Designing a minibinder against a Genomoviridae replication-associated protein

A tryptophan on a helix of the target, with leucines and valines around it, was the most distinctive residue of the site. The target was a replication-associated protein from Genomoviridae, possibly just one domain of it, and the binder was a helical protein of 65 residues. Nothing was measured in the lab: the structures were computed, and each effect was judged from a model's prediction of the interface.

Target: MSLVLFGPSRTGKTVWARSLGTHLYFCGLYSYKEAVKASEAEYAVFDDIQGGIKFFPSFKNWLGCQAEFQVKGLYRDPELIKWGKPSIWVSNTDPRHDMTPEDVHWMEANCVFVEVLDKLF

Starting binder: MSLFKKLMKLLWKLFSKNFSEDDPEYKEIKKEIKEIIEEGDFTETEKQLIQWLAIPLEEKPERRQ

Folding the sequences together gives this model.
């Protein structure tokens, strides 16, 4: 299962999320160049993605640990990546607030939700 | 390194790698995890993050080996 780590800024969520092992890092924007490195990583971190989860249509592939899926960048040919690994979604607010009830149900079935109110160091 | 961060790295190693039950490294990691859980005093947030990895590791009768 993937992890959703949400709560106020300056609680150490990003630093902690990036500390577990070798990972892909998506800071603010989804990056095809980062996504195609999937085989080199143990997990992915999505940090403060602009527009939040409602503008991230691939969220089920990453957060659902999909074994294989297509990734495409602007002006790039699609590439099938092998995945099957968890992701950590890092945000200031709970992404479920921006989702349909059906997508909230999917998120709750596929992710553990942890609110961080105190520093994680 | 805090006990929490150390514990999460050990849990991550068990989660991300394949070990046989007889692997000496596996046995040492499990022993160290047990010692940290017995010694540590974790916040509720830390307990939830610990469970994020610990529950999947315990749900299978056999490890991925």

That tryptophan was the target's Trp16. The binder met it with Phe4 and Met8 from its first helix and Leu49 and Trp52 from its third. Every substitution below was made in the binder, starting from the best design so far.

1. This mutant combined p.Lys5Glu and p.Trp12Asn in the first helix. Lys5 had rested on target Phe121, while Trp12 had lain against target Leu20, Glu42, Tyr43 and Pro86 and hydrogen-bonded to Glu42. The mutant was predicted to bind far more weakly than the starting design, and it could not be placed reliably on the target. A small polar asparagine cannot cover the surface that an indole ring does, which made position 12 the likelier cause, although this pair alone could not establish that.

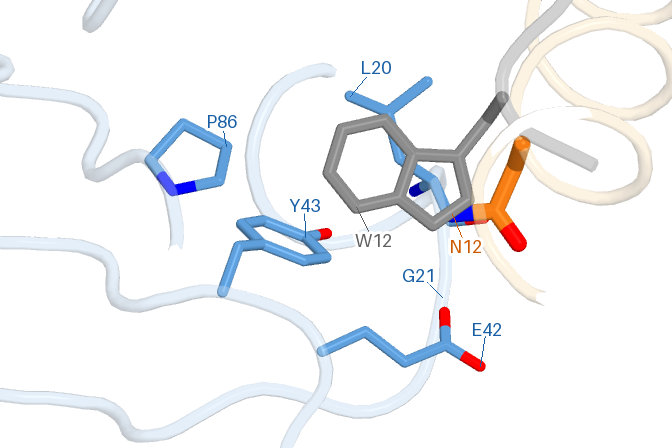
The p.Trp12Asn substitution, laid onto the earlier pose beside target Leu20, Glu42, Tyr43 and Pro86, with the old side chain gray, the new one orange and target residues blue. In every panel, a dashed line is a polar contact in that particular model; some don't hold up in repeat predictions, and the text doesn't count them.

2. The substitution p.Glu46Gln removed a negative charge from the third helix, at a residue with no consistent target contact. Predicted affinity was much lower. Gln46 did form a hydrogen bond to the backbone of target Leu120, and binder Trp52 gained a contact with target Ser2 while losing one with Leu20. These small shifts did not explain so large a drop.

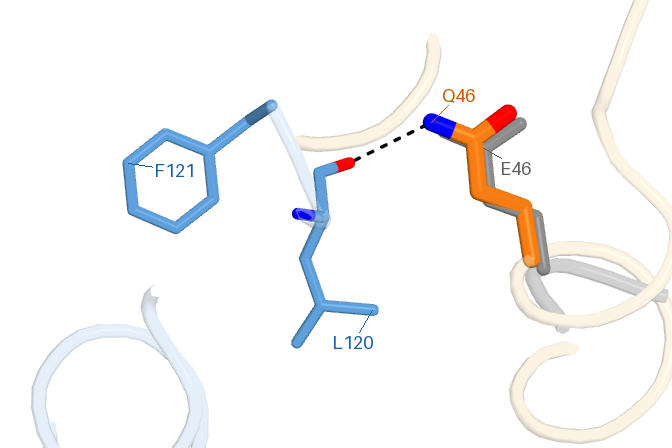
The p.Glu46Gln substitution near target Leu120 and Phe121.

3. In the first helix, p.Phe15Leu replaced a ring that had leaned on target Pro86. The mutant scored about level with the starting design and was not kept. Leu15 made no lasting contact with the target, so the ring's contact with the proline probably contributed little.

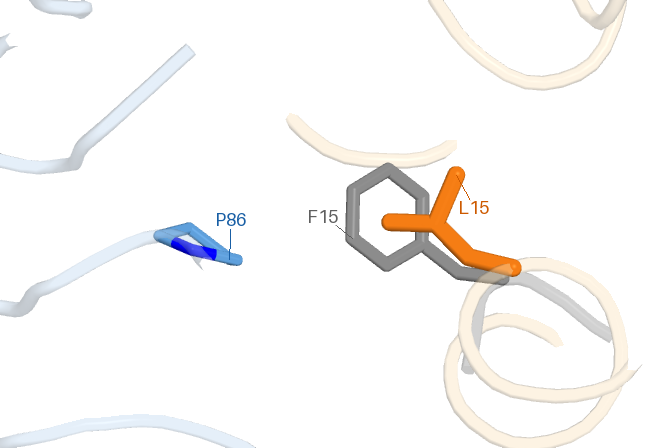
The p.Phe15Leu substitution beside target Pro86.

4. Here p.Lys5Glu was paired with p.Phe15Leu, altering the residues that had touched target Phe121 and Pro86, respectively. Predicted affinity was essentially unchanged, and neither was carried forward. Glu5 only grazed Phe121, and Leu15 again had no regular partner. Since the charge reversal at position 5 was tolerated here, the loss in mutant 1 most likely came from replacing Trp12.

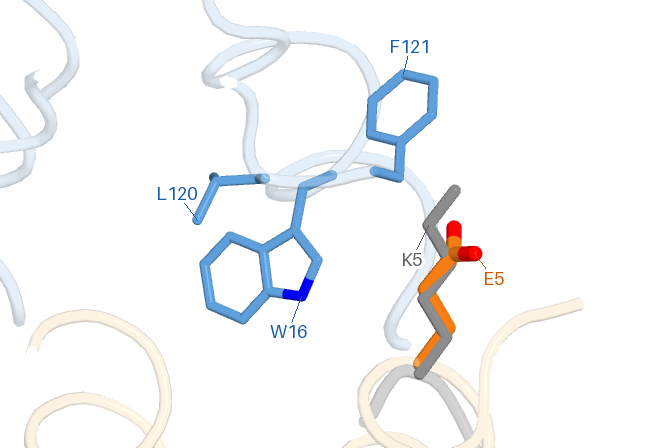
The p.Lys5Glu substitution with target Trp16, Leu120 and Phe121.

5. Two aromatic residues of the first helix were changed by p.Phe4Val and p.Trp12Tyr. Phe4 had packed against target Trp16, and Trp12 against the patch running from target Leu20 to Glu42, Tyr43 and Pro86. This mutant was expected to be a much weaker binder. No dependable binding position emerged. Valine has less reach than phenylalanine, and tyrosine has a smaller ring than tryptophan, with its hydrogen-bond donor in a different place. Either change, or both, could have been responsible.

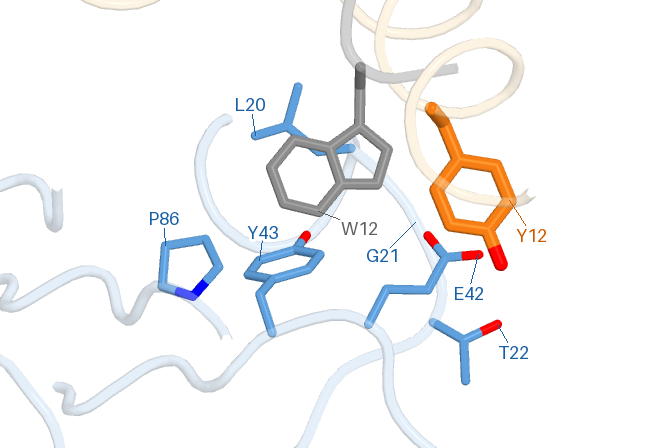
The p.Trp12Tyr substitution, laid onto the earlier pose among target Leu20, Glu42, Tyr43 and Pro86.

6. With p.Ile55Tyr, a large ring was introduced at a third-helix position that had not consistently reached the target. The mutant was predicted to bind worse than the starting design. Tyr55 did pack against target Met1, so the contacts offered no clear reason for the decline. An added contact was not in itself an improvement.

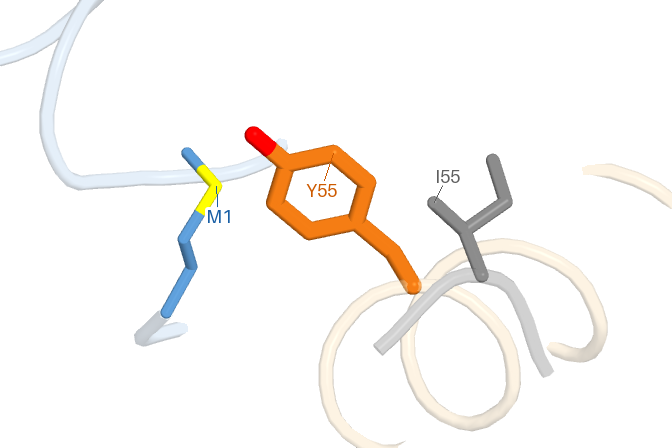
The p.Ile55Tyr substitution next to target Met1.

7. The substitution p.Trp52Tyr changed a central residue of the third helix. Trp52 had hydrogen-bonded to the backbone of target Met1 and nestled among target Leu3, Trp16, Leu20, Ile88 and Val112. The mutant scored far below the starting design. Tyr52 kept the hydrogen bond and the contacts with Leu3 and Val112, and it picked up Ser2, but it no longer reached Trp16, Leu20 or Ile88. With the rest of this binder unchanged, the smaller ring probably left the hydrophobic pocket poorly filled.

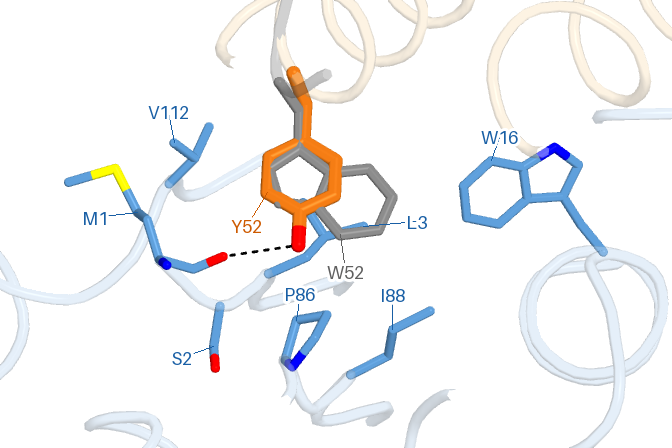
The p.Trp52Tyr substitution among target Met1, Ser2, Leu3, Trp16, Ile88 and Val112.

8. This mutant carried p.Phe15Arg and p.Leu49Val. Phe15 had touched target Pro86, and Leu49, in the third helix, had sat in a cluster formed by target Leu3, Trp16, Val114 and Leu120. Predicted affinity fell steeply. The binder adopted a different pose, with Arg15 lying on target Leu20 and hydrogen-bonding to its backbone, and Val49 against target Met1 and Val112. Valine is shorter than leucine and less favorable in a helix, so it may have failed to hold the original cluster, though the arginine's share was not separated out.

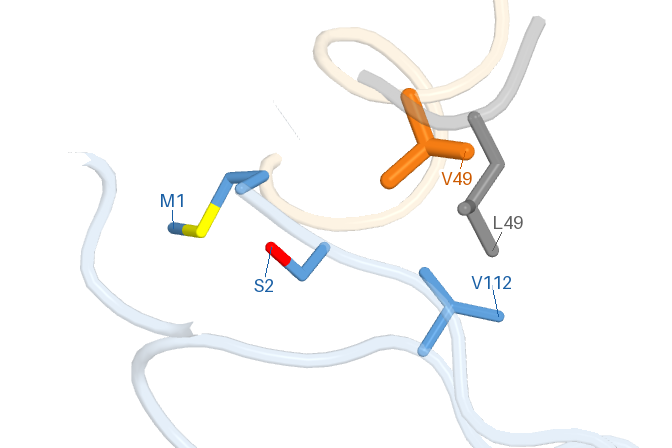
The p.Leu49Val substitution, with the old binder laid onto the new pose, near target Met1, Ser2 and Val112.

9. In the first helix, p.Lys9Leu replaced a lysine that had only brushed target Ser19. The mutant was predicted to bind about as well as the starting design, which was retained. Leu9 packed against target Leu20. That is a reasonable hydrophobic pairing, but it probably lay too near the rim of the interface to add much.

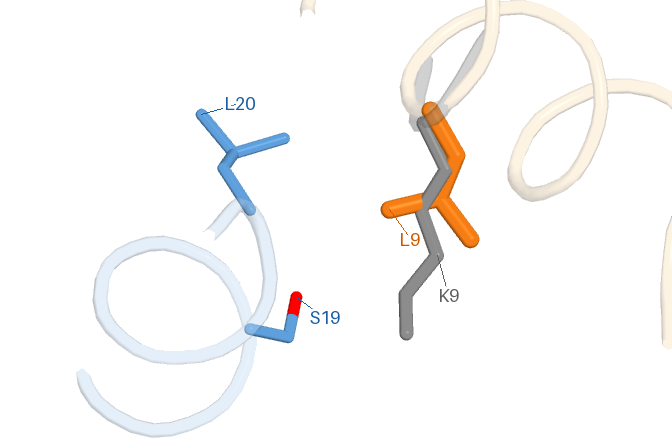
The p.Lys9Leu substitution beside target Ser19 and Leu20.

10. The pair p.Trp12Phe and p.Leu49Arg altered both contacting helices. Trp12 had supplied packing and a hydrogen bond around target Glu42, and Leu49 had filled the nonpolar cluster beside target Trp16. A far weaker binder was expected from the prediction, which gave no trustworthy pose. Phenylalanine cannot donate the indole's hydrogen bond, and arginine would bring a charge into a greasy pocket. Both were plausible causes, and their effects could not be told apart.

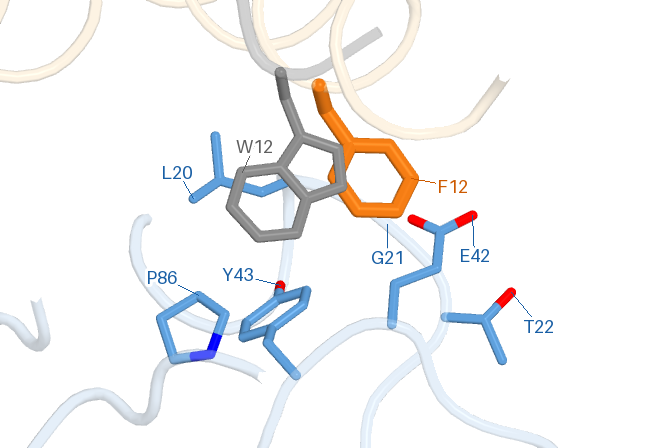
The p.Trp12Phe substitution, laid onto the earlier pose by target Leu20, Glu42, Tyr43 and Pro86.

11. The substitution p.Ala54Lys put a long, charged side chain on the third helix, where alanine had made no regular target contact. Predicted affinity stayed about the same, and the lysine was not kept. Lys54 found no partner on the target either, presumably because this position faced away from it.

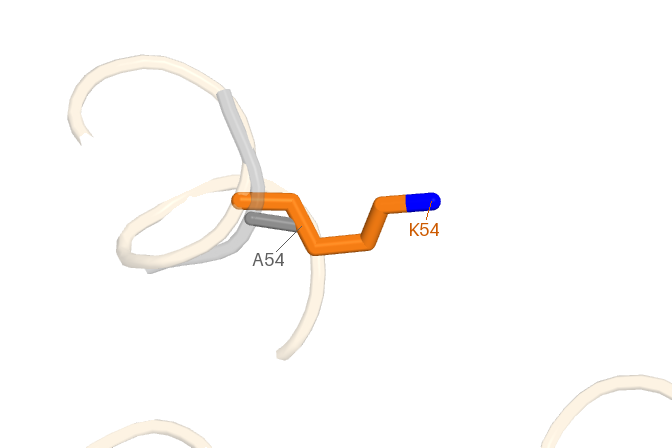
The p.Ala54Lys substitution, with no target residue close enough to be drawn.

12. Here p.Lys9Leu was combined with p.Leu49Ala. Lys9 had skimmed target Ser19, whereas Leu49 had engaged target Leu3, Trp16, Val114 and Leu120. The mutant was predicted to bind far worse, and its position on the target was uncertain. Because p.Lys9Leu alone had been neutral, the alanine was the probable cause: a methyl group would leave most of the leucine's pocket empty. This also fitted the results with valine and arginine at position 49.

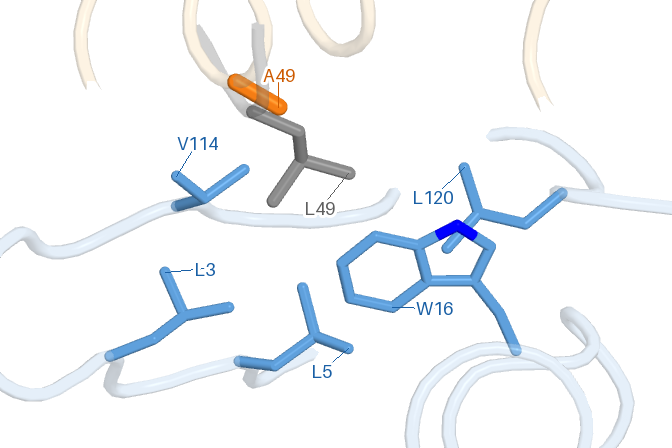
The p.Leu49Ala substitution, laid onto the earlier pose among target Leu3, Leu5, Trp16, Val114 and Leu120.

13. Two first-helix substitutions, p.Lys9Arg and p.Phe15Ile, changed the residues that had lain near target Ser19 and on target Pro86. The mutant scored on a par with the starting design and was set aside. Arg9 hydrogen-bonded to the backbone of Ser19, while Ile15 made no persistent contact. Together with the earlier leucine variants, this suggested that both positions were peripheral and fairly permissive.

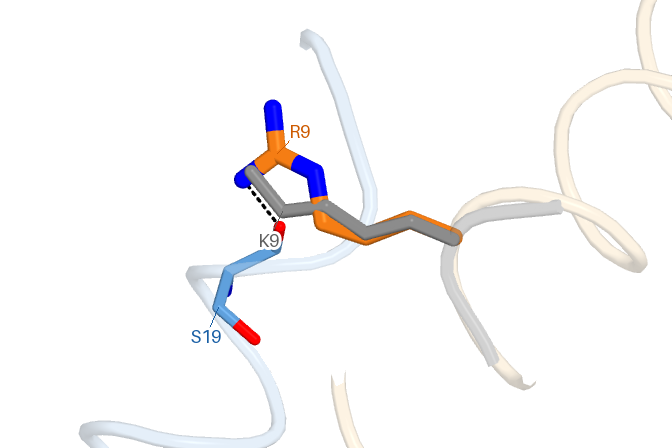
The p.Lys9Arg substitution next to target Ser19.

14. The substitution p.Met8Leu exchanged one hydrophobic residue for another where the first helix packed against target Trp16. Predicted affinity was far lower than for the starting design. The model found no convincing pose, so there were no new contacts to interpret. Shape was a possible reason: methionine is slender and flexible, whereas the forked end of leucine may have crowded the target's tryptophan or neighboring binder side chains.

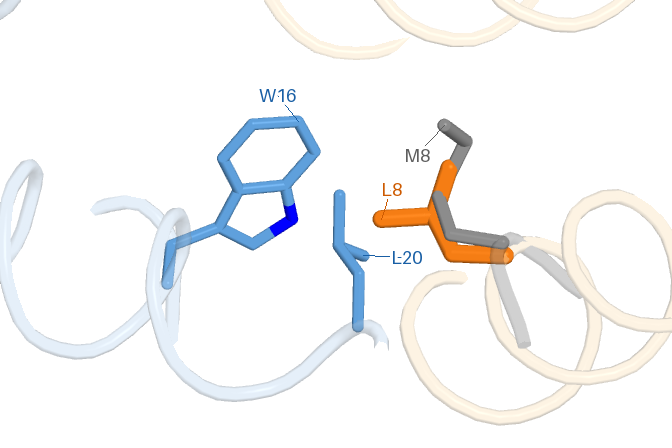
The p.Met8Leu substitution beside target Trp16 and Leu20.

15. In the third helix, p.Leu53Gly removed a side chain that had no consistent contact with the target. The mutant was predicted to bind much more weakly. Gly53 made no such contact either, which pointed to an effect within the binder. Glycine destabilizes helices, and the leucine may also have supported the fold that presented Leu49 and Trp52.

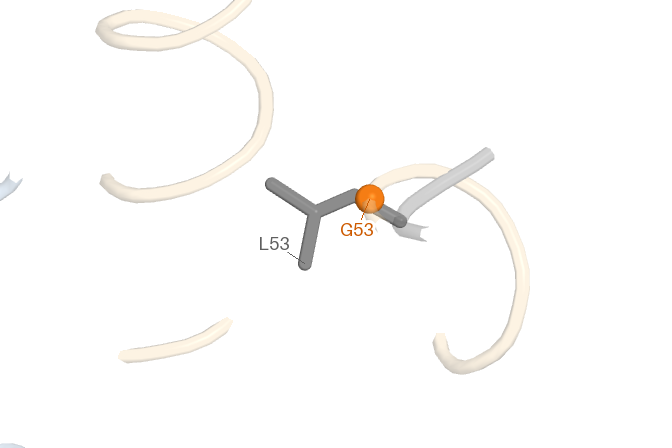
The p.Leu53Gly substitution, with no target residue near enough to be shown.

16. The substitution p.Pro56Leu replaced a third-helix proline that had no regular partner on the target. This mutant was predicted to bind more tightly and became the best design so far. Leu56 packed against target Met1 and Pro86. Nearby, binder Trp52 gained a contact with target Ser2, binder Ile55 settled on target Met1, and binder Glu59 hydrogen-bonded to the Met1 backbone. Proline lacks the amide hydrogen needed for helical hydrogen bonding, so leucine may have both regularized the helix and supplied a nonpolar side chain long enough to reach the target.

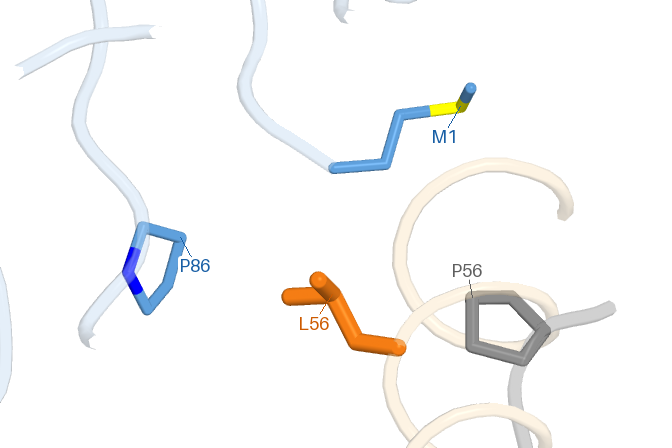
The p.Pro56Leu substitution with target Met1 and Pro86.

17. On the design carrying Leu56, p.Met8Ala and p.Trp52Tyr were made together. Met8 had touched target Trp16. Trp52 had hydrogen-bonded to the backbone of target Met1 and contacted target Ser2, Leu3, Trp16, Leu20, Ile88 and Val112. The mutant scored above the best design so far and replaced it. Ala8 still touched Trp16. Tyr52 kept the hydrogen bond and packed on Met1, Ser2, Leu3 and Val112, giving up the other contacts. Binder Lys9 now rested on target Ser19, and binder Thr45 on target Val116. The contrast with mutant 7 showed that tyrosine's effect depended on its surroundings. Perhaps two smaller side chains let the helices settle closer, with alanine avoiding the crowding suspected for leucine at position 8, or perhaps Leu56 supported the tyrosine. Neither substitution could be credited separately.

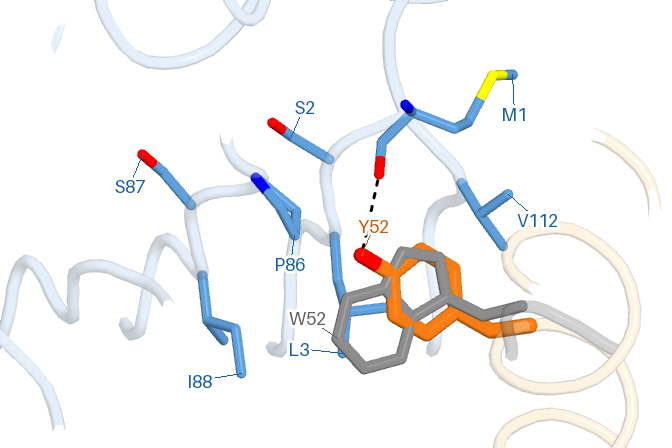
The p.Trp52Tyr substitution with target Met1, Ser2, Leu3, Pro86, Ile88 and Val112.

18. The pair p.Lys5Glu and p.Trp12Asn was applied to the design carrying Ala8, Tyr52 and Leu56. As before, Lys5 had touched target Phe121, and Trp12 had covered target Leu20, Glu42, Tyr43 and Pro86, with a hydrogen bond to Glu42. The mutant was expected to be a far weaker binder than the best design so far, and it was not kept. Glu5 had no consistent contact, and Asn12 retained only Leu20. Binder Lys9 lost its contact with target Ser19, and binder Ser16 lost one with target Glu42. The missing indole was again the likelier cause, and the gains elsewhere had not compensated.

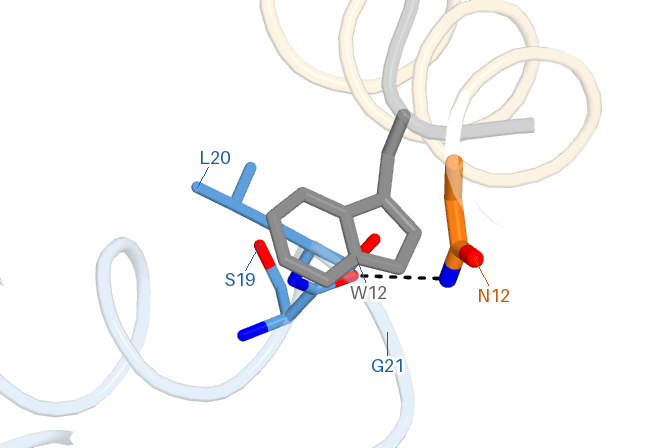
The p.Trp12Asn substitution, with the old binder laid onto the new pose, near target Ser19, Leu20 and Gly21.

The best design overall was mutant 17, which carried p.Met8Ala, p.Trp52Tyr and p.Pro56Leu. It was predicted to bind better than the starting design, and its interface was modelled with confidence.

Final binder: MSLFKKLAKLLWKLFSKNFSEDDPEYKEIKKEIKEIIEEGDFTETEKQLIQYLAILLEEKPERRQ

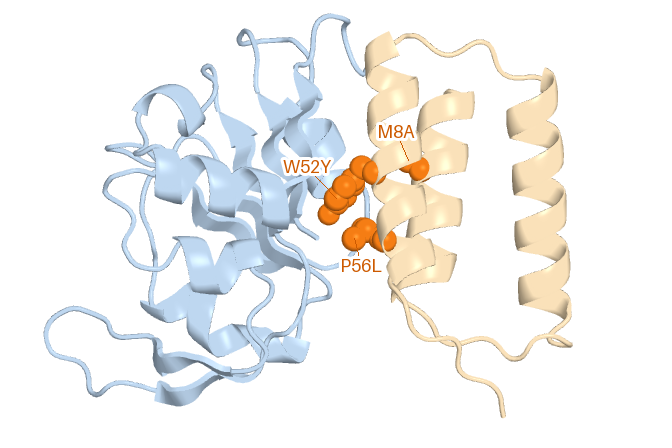
The final complex, with the target pale blue, the binder pale orange and the side chains that differ from the start as orange spheres.

For this target, the predictions favored a largely hydrophobic face built from two helices. They favored tryptophan at binder position 12, spanning target Leu20, Tyr43 and Pro86 and hydrogen-bonding to Glu42, and leucine at position 49, set among target Leu3, Trp16, Val114 and Leu120. Every mutant that changed either residue was predicted to bind far worse, although each also carried a second substitution. Position 52 called for an aromatic ring able to hydrogen-bond to the backbone of target Met1, with tyrosine favored only in the company of Ala8 and Leu56. Leucine was preferred to proline at position 56, next to target Pro86. Against target Trp16, the best design kept Phe4 and used a small alanine at position 8.

Binder positions 5, 9, 15 and 54 accepted several changes with no predicted gain. The predictions argued against smaller or charged residues at 49, smaller rings or asparagine at 12, leucine at 8, glutamine at 46, glycine at 53 and tyrosine at 55. They favored a good fit in the main pockets, on intact helices, over extra contacts at the rim.